Researcher: The target is the CRISPR-associated protein Cas2 from Bacillota.

Target sequence: MTTYLISYDLMDKDKNYDGVAEAIKSCSTGVWCRPLASVFLIESYLSAQEISNAIKAKVDADDKWLVIEVKNNKYGVLKRDMWEYMNKNMFI

Starting nanobody: QVQLQESGGGLVQAGGSLRLSCVASGRVSSSMLFVWFRQAPGKERKFVAAINRGRAIYAESVKGRFTISRDNAKNTVHLQMNSLKPEDTAVYYCHSRDLGTGEEYWGKGTQVTVSS

Modeller: All structures and effects on binding here are computed estimates, untested by experiment.

Researcher: Numbering each chain sequentially, take asparagine in place of the nanobody's Gly102, in CDR3. Which is predicted to bind more tightly, variant or start?

Modeller: The variant, by far. The start has no reliable placement, whereas Asn102 hydrogen-bonds to the backbone of target Lys88 and rests against Ile92. Its amide probably supplies an anchor that glycine cannot. This becomes the running best.

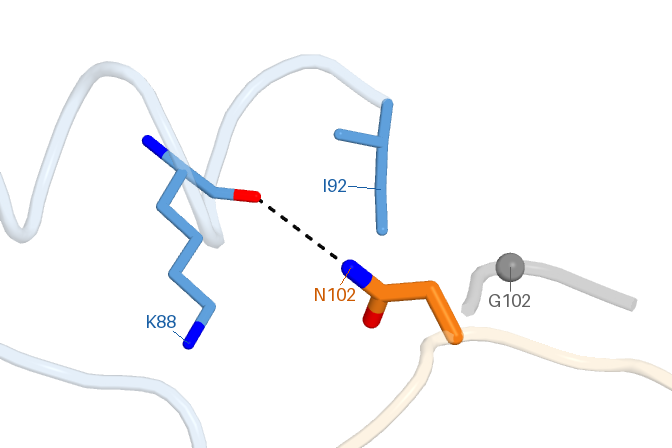
Asparagine in place of Gly102 near Lys88 and Ile92, with the old side chain gray, the new orange and target residues blue. Only one of the repeated predictions is pictured each time, with dashes for its possible hydrogen bonds; only those that persist from model to model count as bonds in the text.

Researcher: Where does tyrosine in place of His95, a CDR3 residue grazing target Tyr45, land?

Modeller: Above the running best in predicted binding, so it stays. Tyr95 also only grazes Tyr45, but the nanobody's Leu99 gains contact with target Gly30. The larger ring may help indirectly by settling the loop.

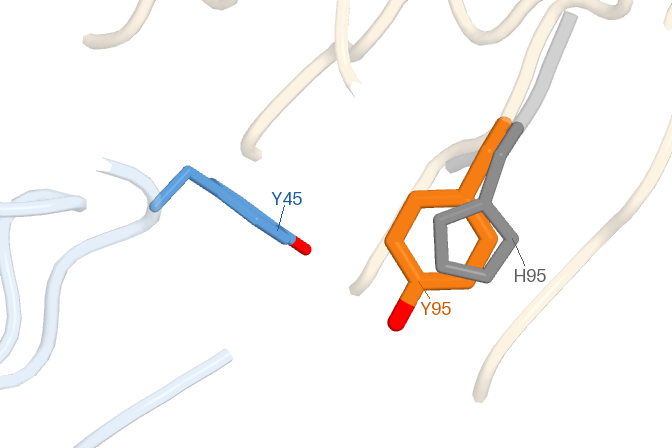
Tyrosine in place of His95, beside target Tyr45.

Researcher: How do valine in place of Leu33, threonine in place of Ile57 and histidine in place of Tyr95 stack up together? On the target, Leu33 in CDR1 meets Thr29, Ile57 in CDR2 lies against Cys27, Tyr45 and Leu46, and Tyr95 brushes Tyr45.

Modeller: Far behind in the predictions, with no dependable docking. Shrinking two hydrophobic contacts while undoing the previous gain could explain it, but the effects are inseparable.

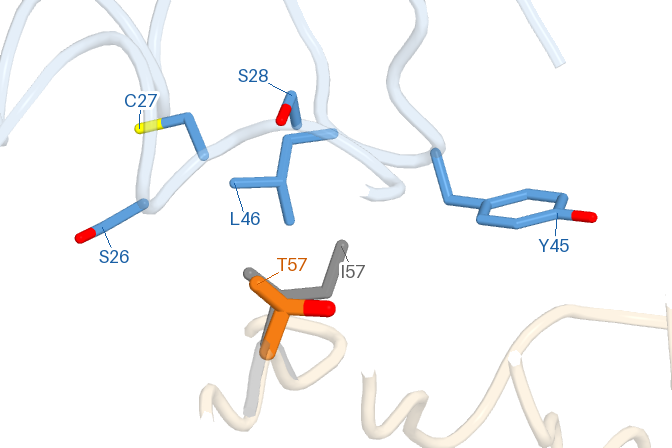
Threonine in place of Ile57, overlaid on the earlier pose, near target Cys27, Tyr45 and Leu46.

Researcher: Take histidine in place of Ala56, lysine in place of Ile57 and serine in place of Arg97. Ala56 skims target Ser26, Ile57 covers the Tyr45 patch, and Arg97 in CDR3 forms a salt bridge with target Glu43. Is predicted binding retained?

Modeller: It falls far short, and the placement is uncertain. Putting charge on a hydrophobic patch and removing a salt bridge are both plausible causes.

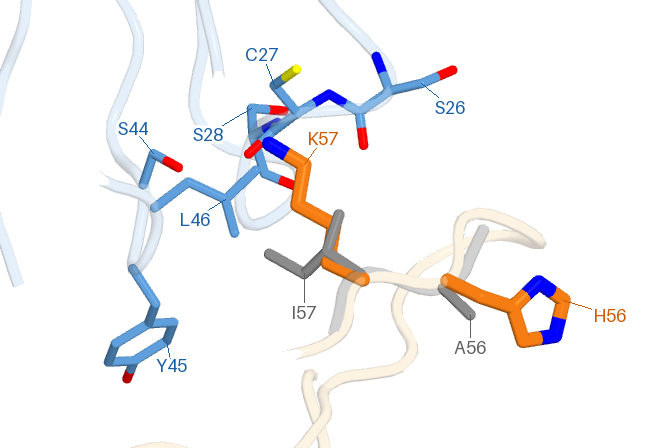
Lysine in place of Ile57 and histidine in place of Ala56, overlaid on the earlier pose, near target Ser26, Tyr45 and Leu46.

Researcher: Leu99 in CDR3 sits against target Gly30 and Val31. With histidine in place of Leu99, which design should bind more tightly?

Modeller: The running best, by a wide computed margin. His99 keeps Val31 but loses Gly30, suggesting that the ring fits poorly in these surroundings.

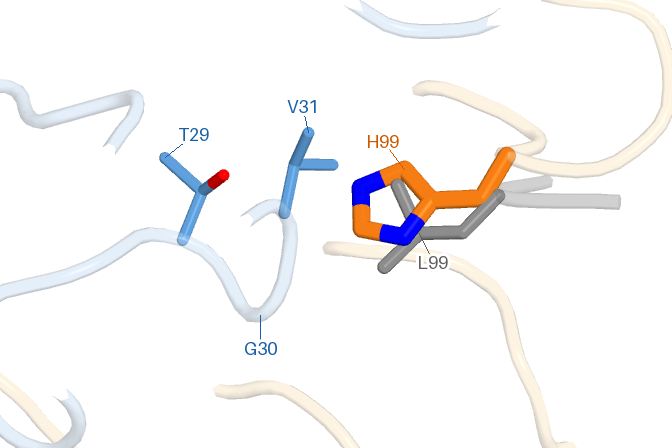
Histidine in place of Leu99, by target Thr29, Gly30 and Val31.

Researcher: Where do we land with lysine in place of Arg55, lysine in place of Ala56 and glutamine in place of Tyr95? Arg55 in CDR2 pairs with target Glu22 and touches Ser26; the others graze target Ser26 and Tyr45, respectively.

Modeller: Far below in the predictions, without a trustworthy pose. Keeping a positive charge at 55 is not enough to carry this combination, though no single edit can be blamed.

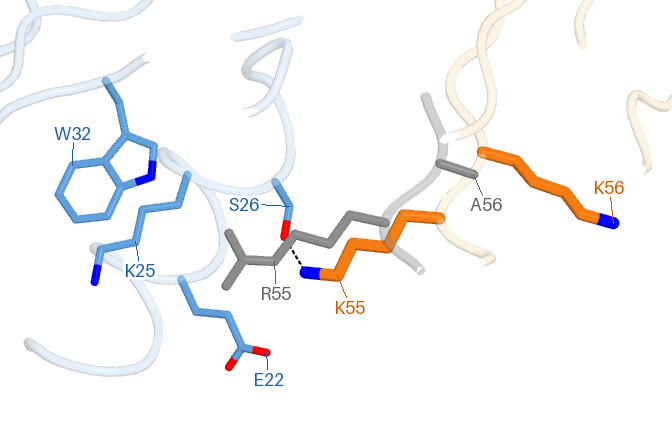
Lysines in place of Arg55 and Ala56, near target Glu22, Lys25 and Ser26.

Researcher: How does tyrosine in place of Arg97, the partner of target Glu43, stack up?

Modeller: Far behind in modelled binding, with no settled placement. Tyrosine cannot balance the glutamate's charge, so this lone edit suggests the salt bridge matters.

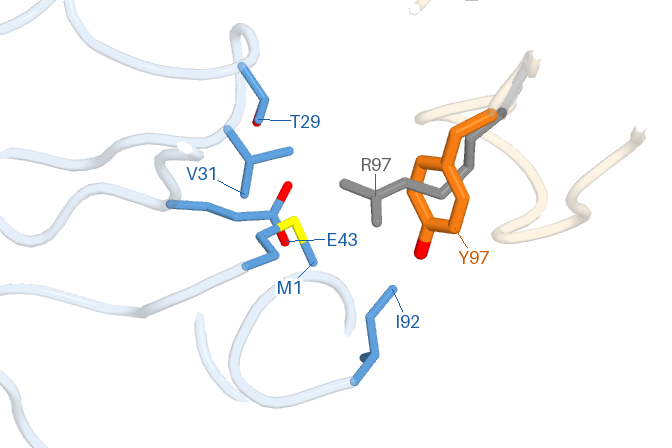
Tyrosine in place of Arg97, overlaid on the earlier pose, near target Val31, Glu43 and Ile92.

Researcher: Gly100 in CDR3 just reaches target Lys88. Does valine in place of Gly100 exceed, retain or fall short of the running best's predicted binding?

Modeller: It retains it. Val100 makes a backbone hydrogen bond to Lys88, without evident benefit, and the running best is unchanged.

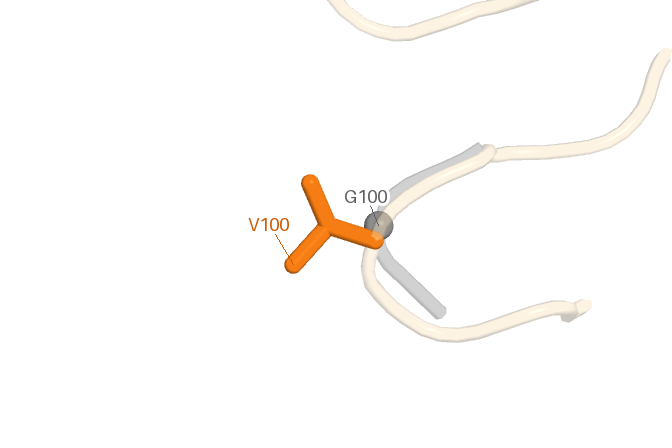
Valine in place of Gly100, with no target residue close enough to draw.

Researcher: Combine tyrosine in place of Asn52, histidine in place of Leu99 and valine in place of Gly100. Asn52 in CDR2 hydrogen-bonds to target Thr29's backbone, Leu99 contacts target Gly30 and Val31, and Gly100 skims target Lys88. Which design is expected to bind more tightly?

Modeller: The variant, and all three edits carry forward. Tyr52 lies against Thr29 and Gly30, His99 hydrogen-bonds to Thr29's backbone while touching Gly30 and Val31, and Val100 makes its backbone bond to Lys88. Histidine alone hurt and valine alone was neutral, so the edits may cooperate, with histidine taking over the bond to Thr29. Tyrosine's own share is not isolated.

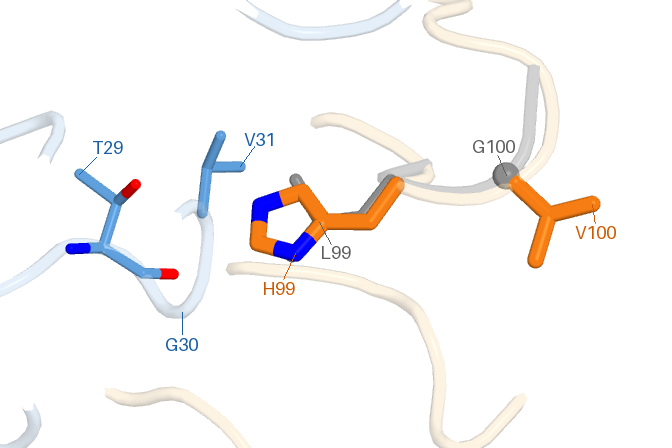
Histidine in place of Leu99 and valine in place of Gly100, with target Thr29, Gly30 and Val31.

Researcher: Where do leucine in place of Ile57, phenylalanine in place of Tyr58 and glutamine in place of Arg97 land together? Ile57 covers the target's Tyr45 patch, Tyr58 in CDR2 brushes target Leu46 and Glu50, and Arg97 pairs with target Glu43.

Modeller: Far below the running best, as modelled. Leu57 keeps Cys27 and Leu46 but loses Tyr45, Phe58 brushes only Leu46, and Gln97 merely grazes target Met1 and Ile92. The missing salt bridge and thinner packing are likely contributors.

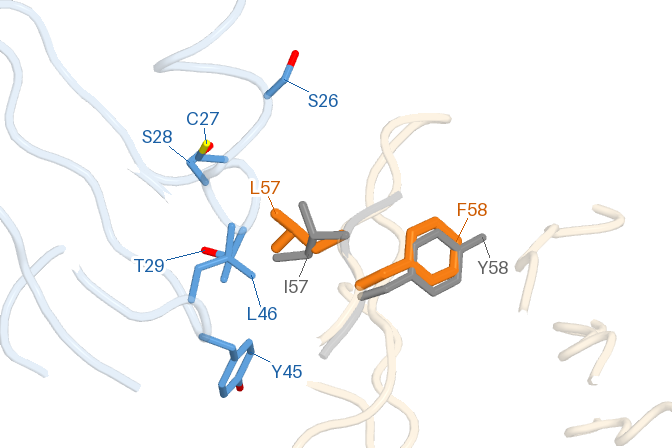
Leucine in place of Ile57 and phenylalanine in place of Tyr58, near target Cys27, Tyr45 and Leu46.

Researcher: How about threonine in place of Arg55, threonine in place of Ile57 and phenylalanine in place of Asn102? The old residues hold the target's Glu22, its Tyr45 patch, and its Lys88 and Ile92, respectively.

Modeller: Far behind in predicted binding. Thr55 touches target Ser26; Thr57 bonds to Ser26's backbone and keeps Cys27 and Leu46; Phe102 meets target Asn89; and framework Phe47 gains target Leu46. These apparently cannot offset the contacts those three positions lose with Glu22, Tyr45, Lys88 and Ile92.

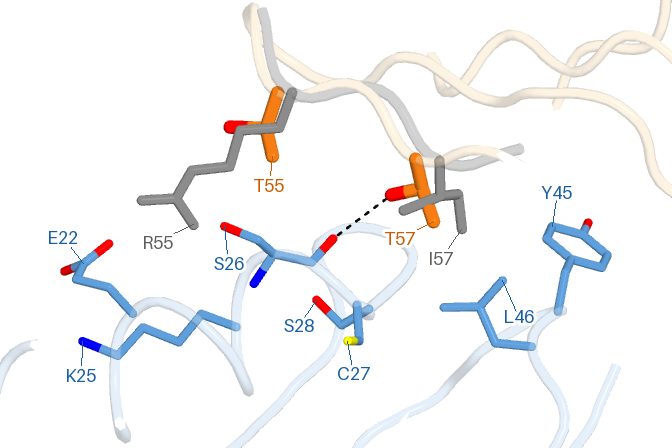
Threonines in place of Ile57 and Arg55, near target Glu22, Ser26, Tyr45 and Leu46.

Researcher: Tyr52 rests on target Thr29 and Gly30. Does arginine in place of Tyr52 retain predicted binding?

Modeller: It falls far short, with no credible docking. A flexible, charged chain probably suits this uncharged loop less than a flat ring does.

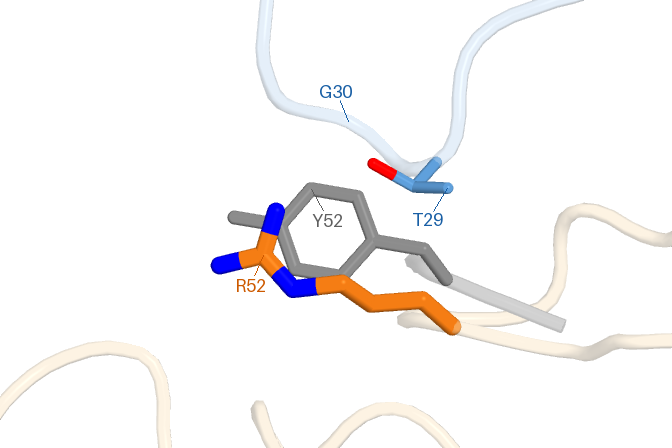
Arginine in place of Tyr52, by target Thr29 and Gly30.

Researcher: Consider phenylalanine in place of Tyr58 alone, which lightly touches target Leu46 and Glu50. Which design should bind more tightly?

Modeller: Neither; the predictions look equivalent, so Tyr58 stays. Phe58 keeps both light contacts. The hydroxyl seems dispensable, which points to positions 57 and 97 in the earlier combination.

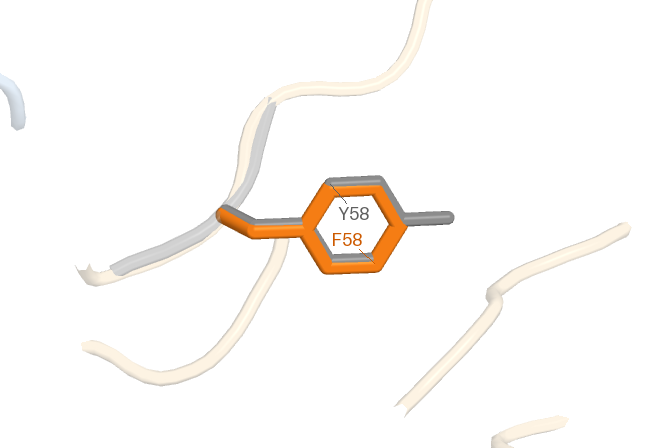
Phenylalanine in place of Tyr58, with no target residue near enough to show.

Researcher: Where does arginine in place of Tyr95, at the edge of target Tyr45, land?

Modeller: Far below in the predictions, and it cannot be placed reliably. So slight a contact does not explain that; perhaps the ring supports CDR3's shape.

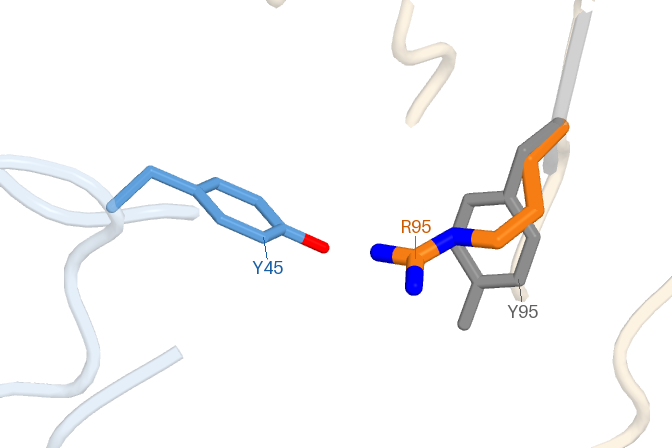
Arginine in place of Tyr95, overlaid on the earlier pose, beside target Tyr45.

Researcher: How does threonine in place of Tyr52, over target Thr29 and Gly30, stack up?

Modeller: Far behind in computed binding, with an uncertain pose. Threonine may be too short to reproduce either tyrosine's packing or the original asparagine's hydrogen bond.

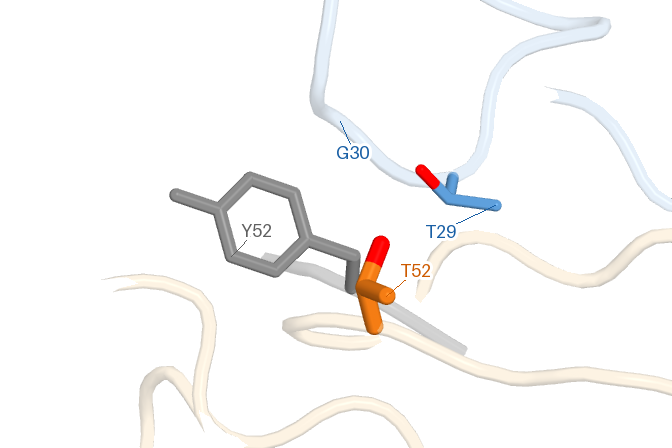
Threonine in place of Tyr52, by target Thr29 and Gly30.

Researcher: Take tyrosine in place of Arg55, threonine in place of Ile57 and phenylalanine in place of Arg97, which engage the target's Glu22, Tyr45 patch and Glu43, respectively. Is predicted binding retained?

Modeller: It falls far short, with no convincing placement. An aromatic at 97 was already costly alone, so the other edits cannot be judged here.

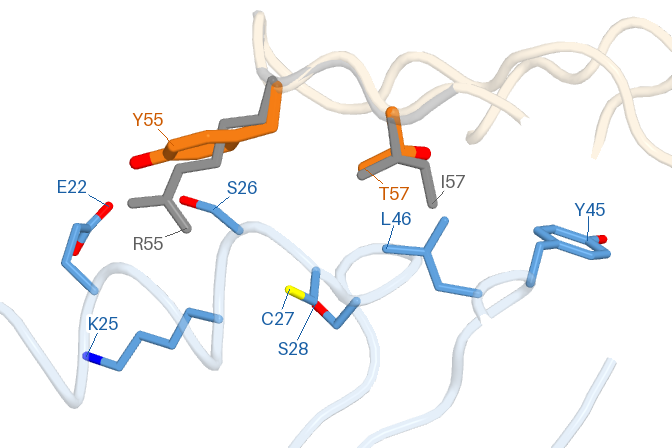
Threonine in place of Ile57 and tyrosine in place of Arg55, overlaid on the earlier pose, near target Glu22, Tyr45 and Leu46.

Researcher: His99 bonds to target Thr29's backbone and touches Gly30 and Val31. With tyrosine in place of His99, which design is predicted to bind more tightly?

Modeller: The running best, by far; the variant finds no dependable pose. Tyrosine lacks histidine's ring nitrogens and may be too bulky for a spot that has also accepted leucine.

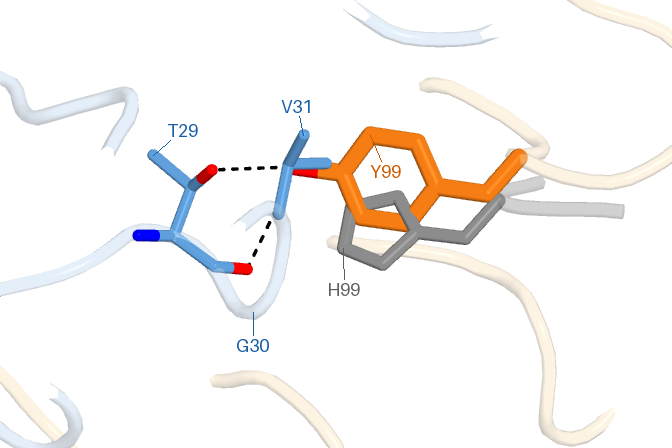
Tyrosine in place of His99, by target Thr29, Gly30 and Val31.

Researcher: Where does glutamine in place of Arg55, the salt-bridge partner of target Glu22, land?

Modeller: On par in predicted binding, so Arg55 stays. Gln55 leans on target Ser26 instead, and His99 loses target Gly30. This salt bridge appears replaceable.

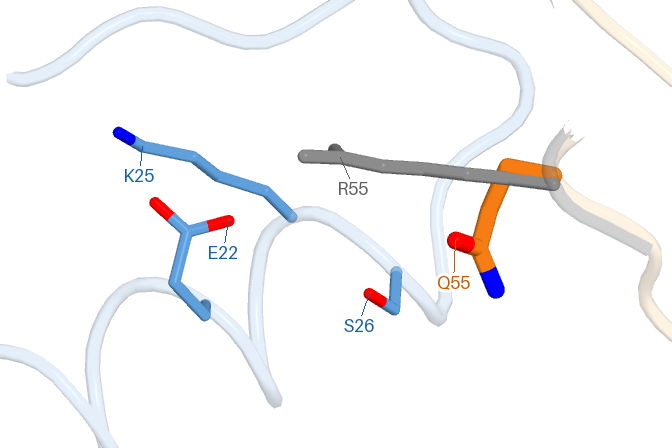
Glutamine in place of Arg55, near target Glu22, Lys25 and Ser26.

Researcher: Which design is best overall?

Modeller: The one carrying Tyr52, Tyr95, His99, Val100 and Asn102. It is predicted to bind far better than the start, with moderate confidence in its interface.

Its sequence: QVQLQESGGGLVQAGGSLRLSCVASGRVSSSMLFVWFRQAPGKERKFVAAIYRGRAIYAESVKGRFTISRDNAKNTVHLQMNSLKPEDTAVYYCYSRDHVTNEEYWGKGTQVTVSS

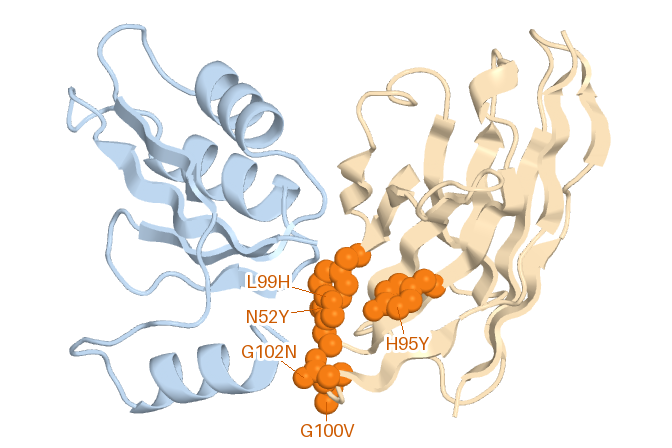
The final complex, with target pale blue, binder pale orange and side chains differing from the start as orange spheres.

Researcher: What does this target want from a binder?

Modeller: The predictions favor arginine at 97 opposite target Glu43, and asparagine at 102 bonding to target Lys88's backbone. Along the target's Thr29 to Val31, they favor Tyr52 with His99, accompanied by Val100 and supported by Leu33. Target Tyr45 takes hydrophobic cover from the binder's Val35, Phe37, Phe47 and Ile57, although Ile57 is never changed alone. Tyrosine is preferred at 95 despite its slight contact.

Position 55 tolerates glutamine and 58 phenylalanine. Framework Glu60 makes a backbone hydrogen bond to target Glu50 but brings like charges close, a possible weakness left unexplored. The predictions argue against removing the charge at 97, arginine at 52 or 95, threonine at 52, tyrosine at 99, and introducing His99 without its companion edits.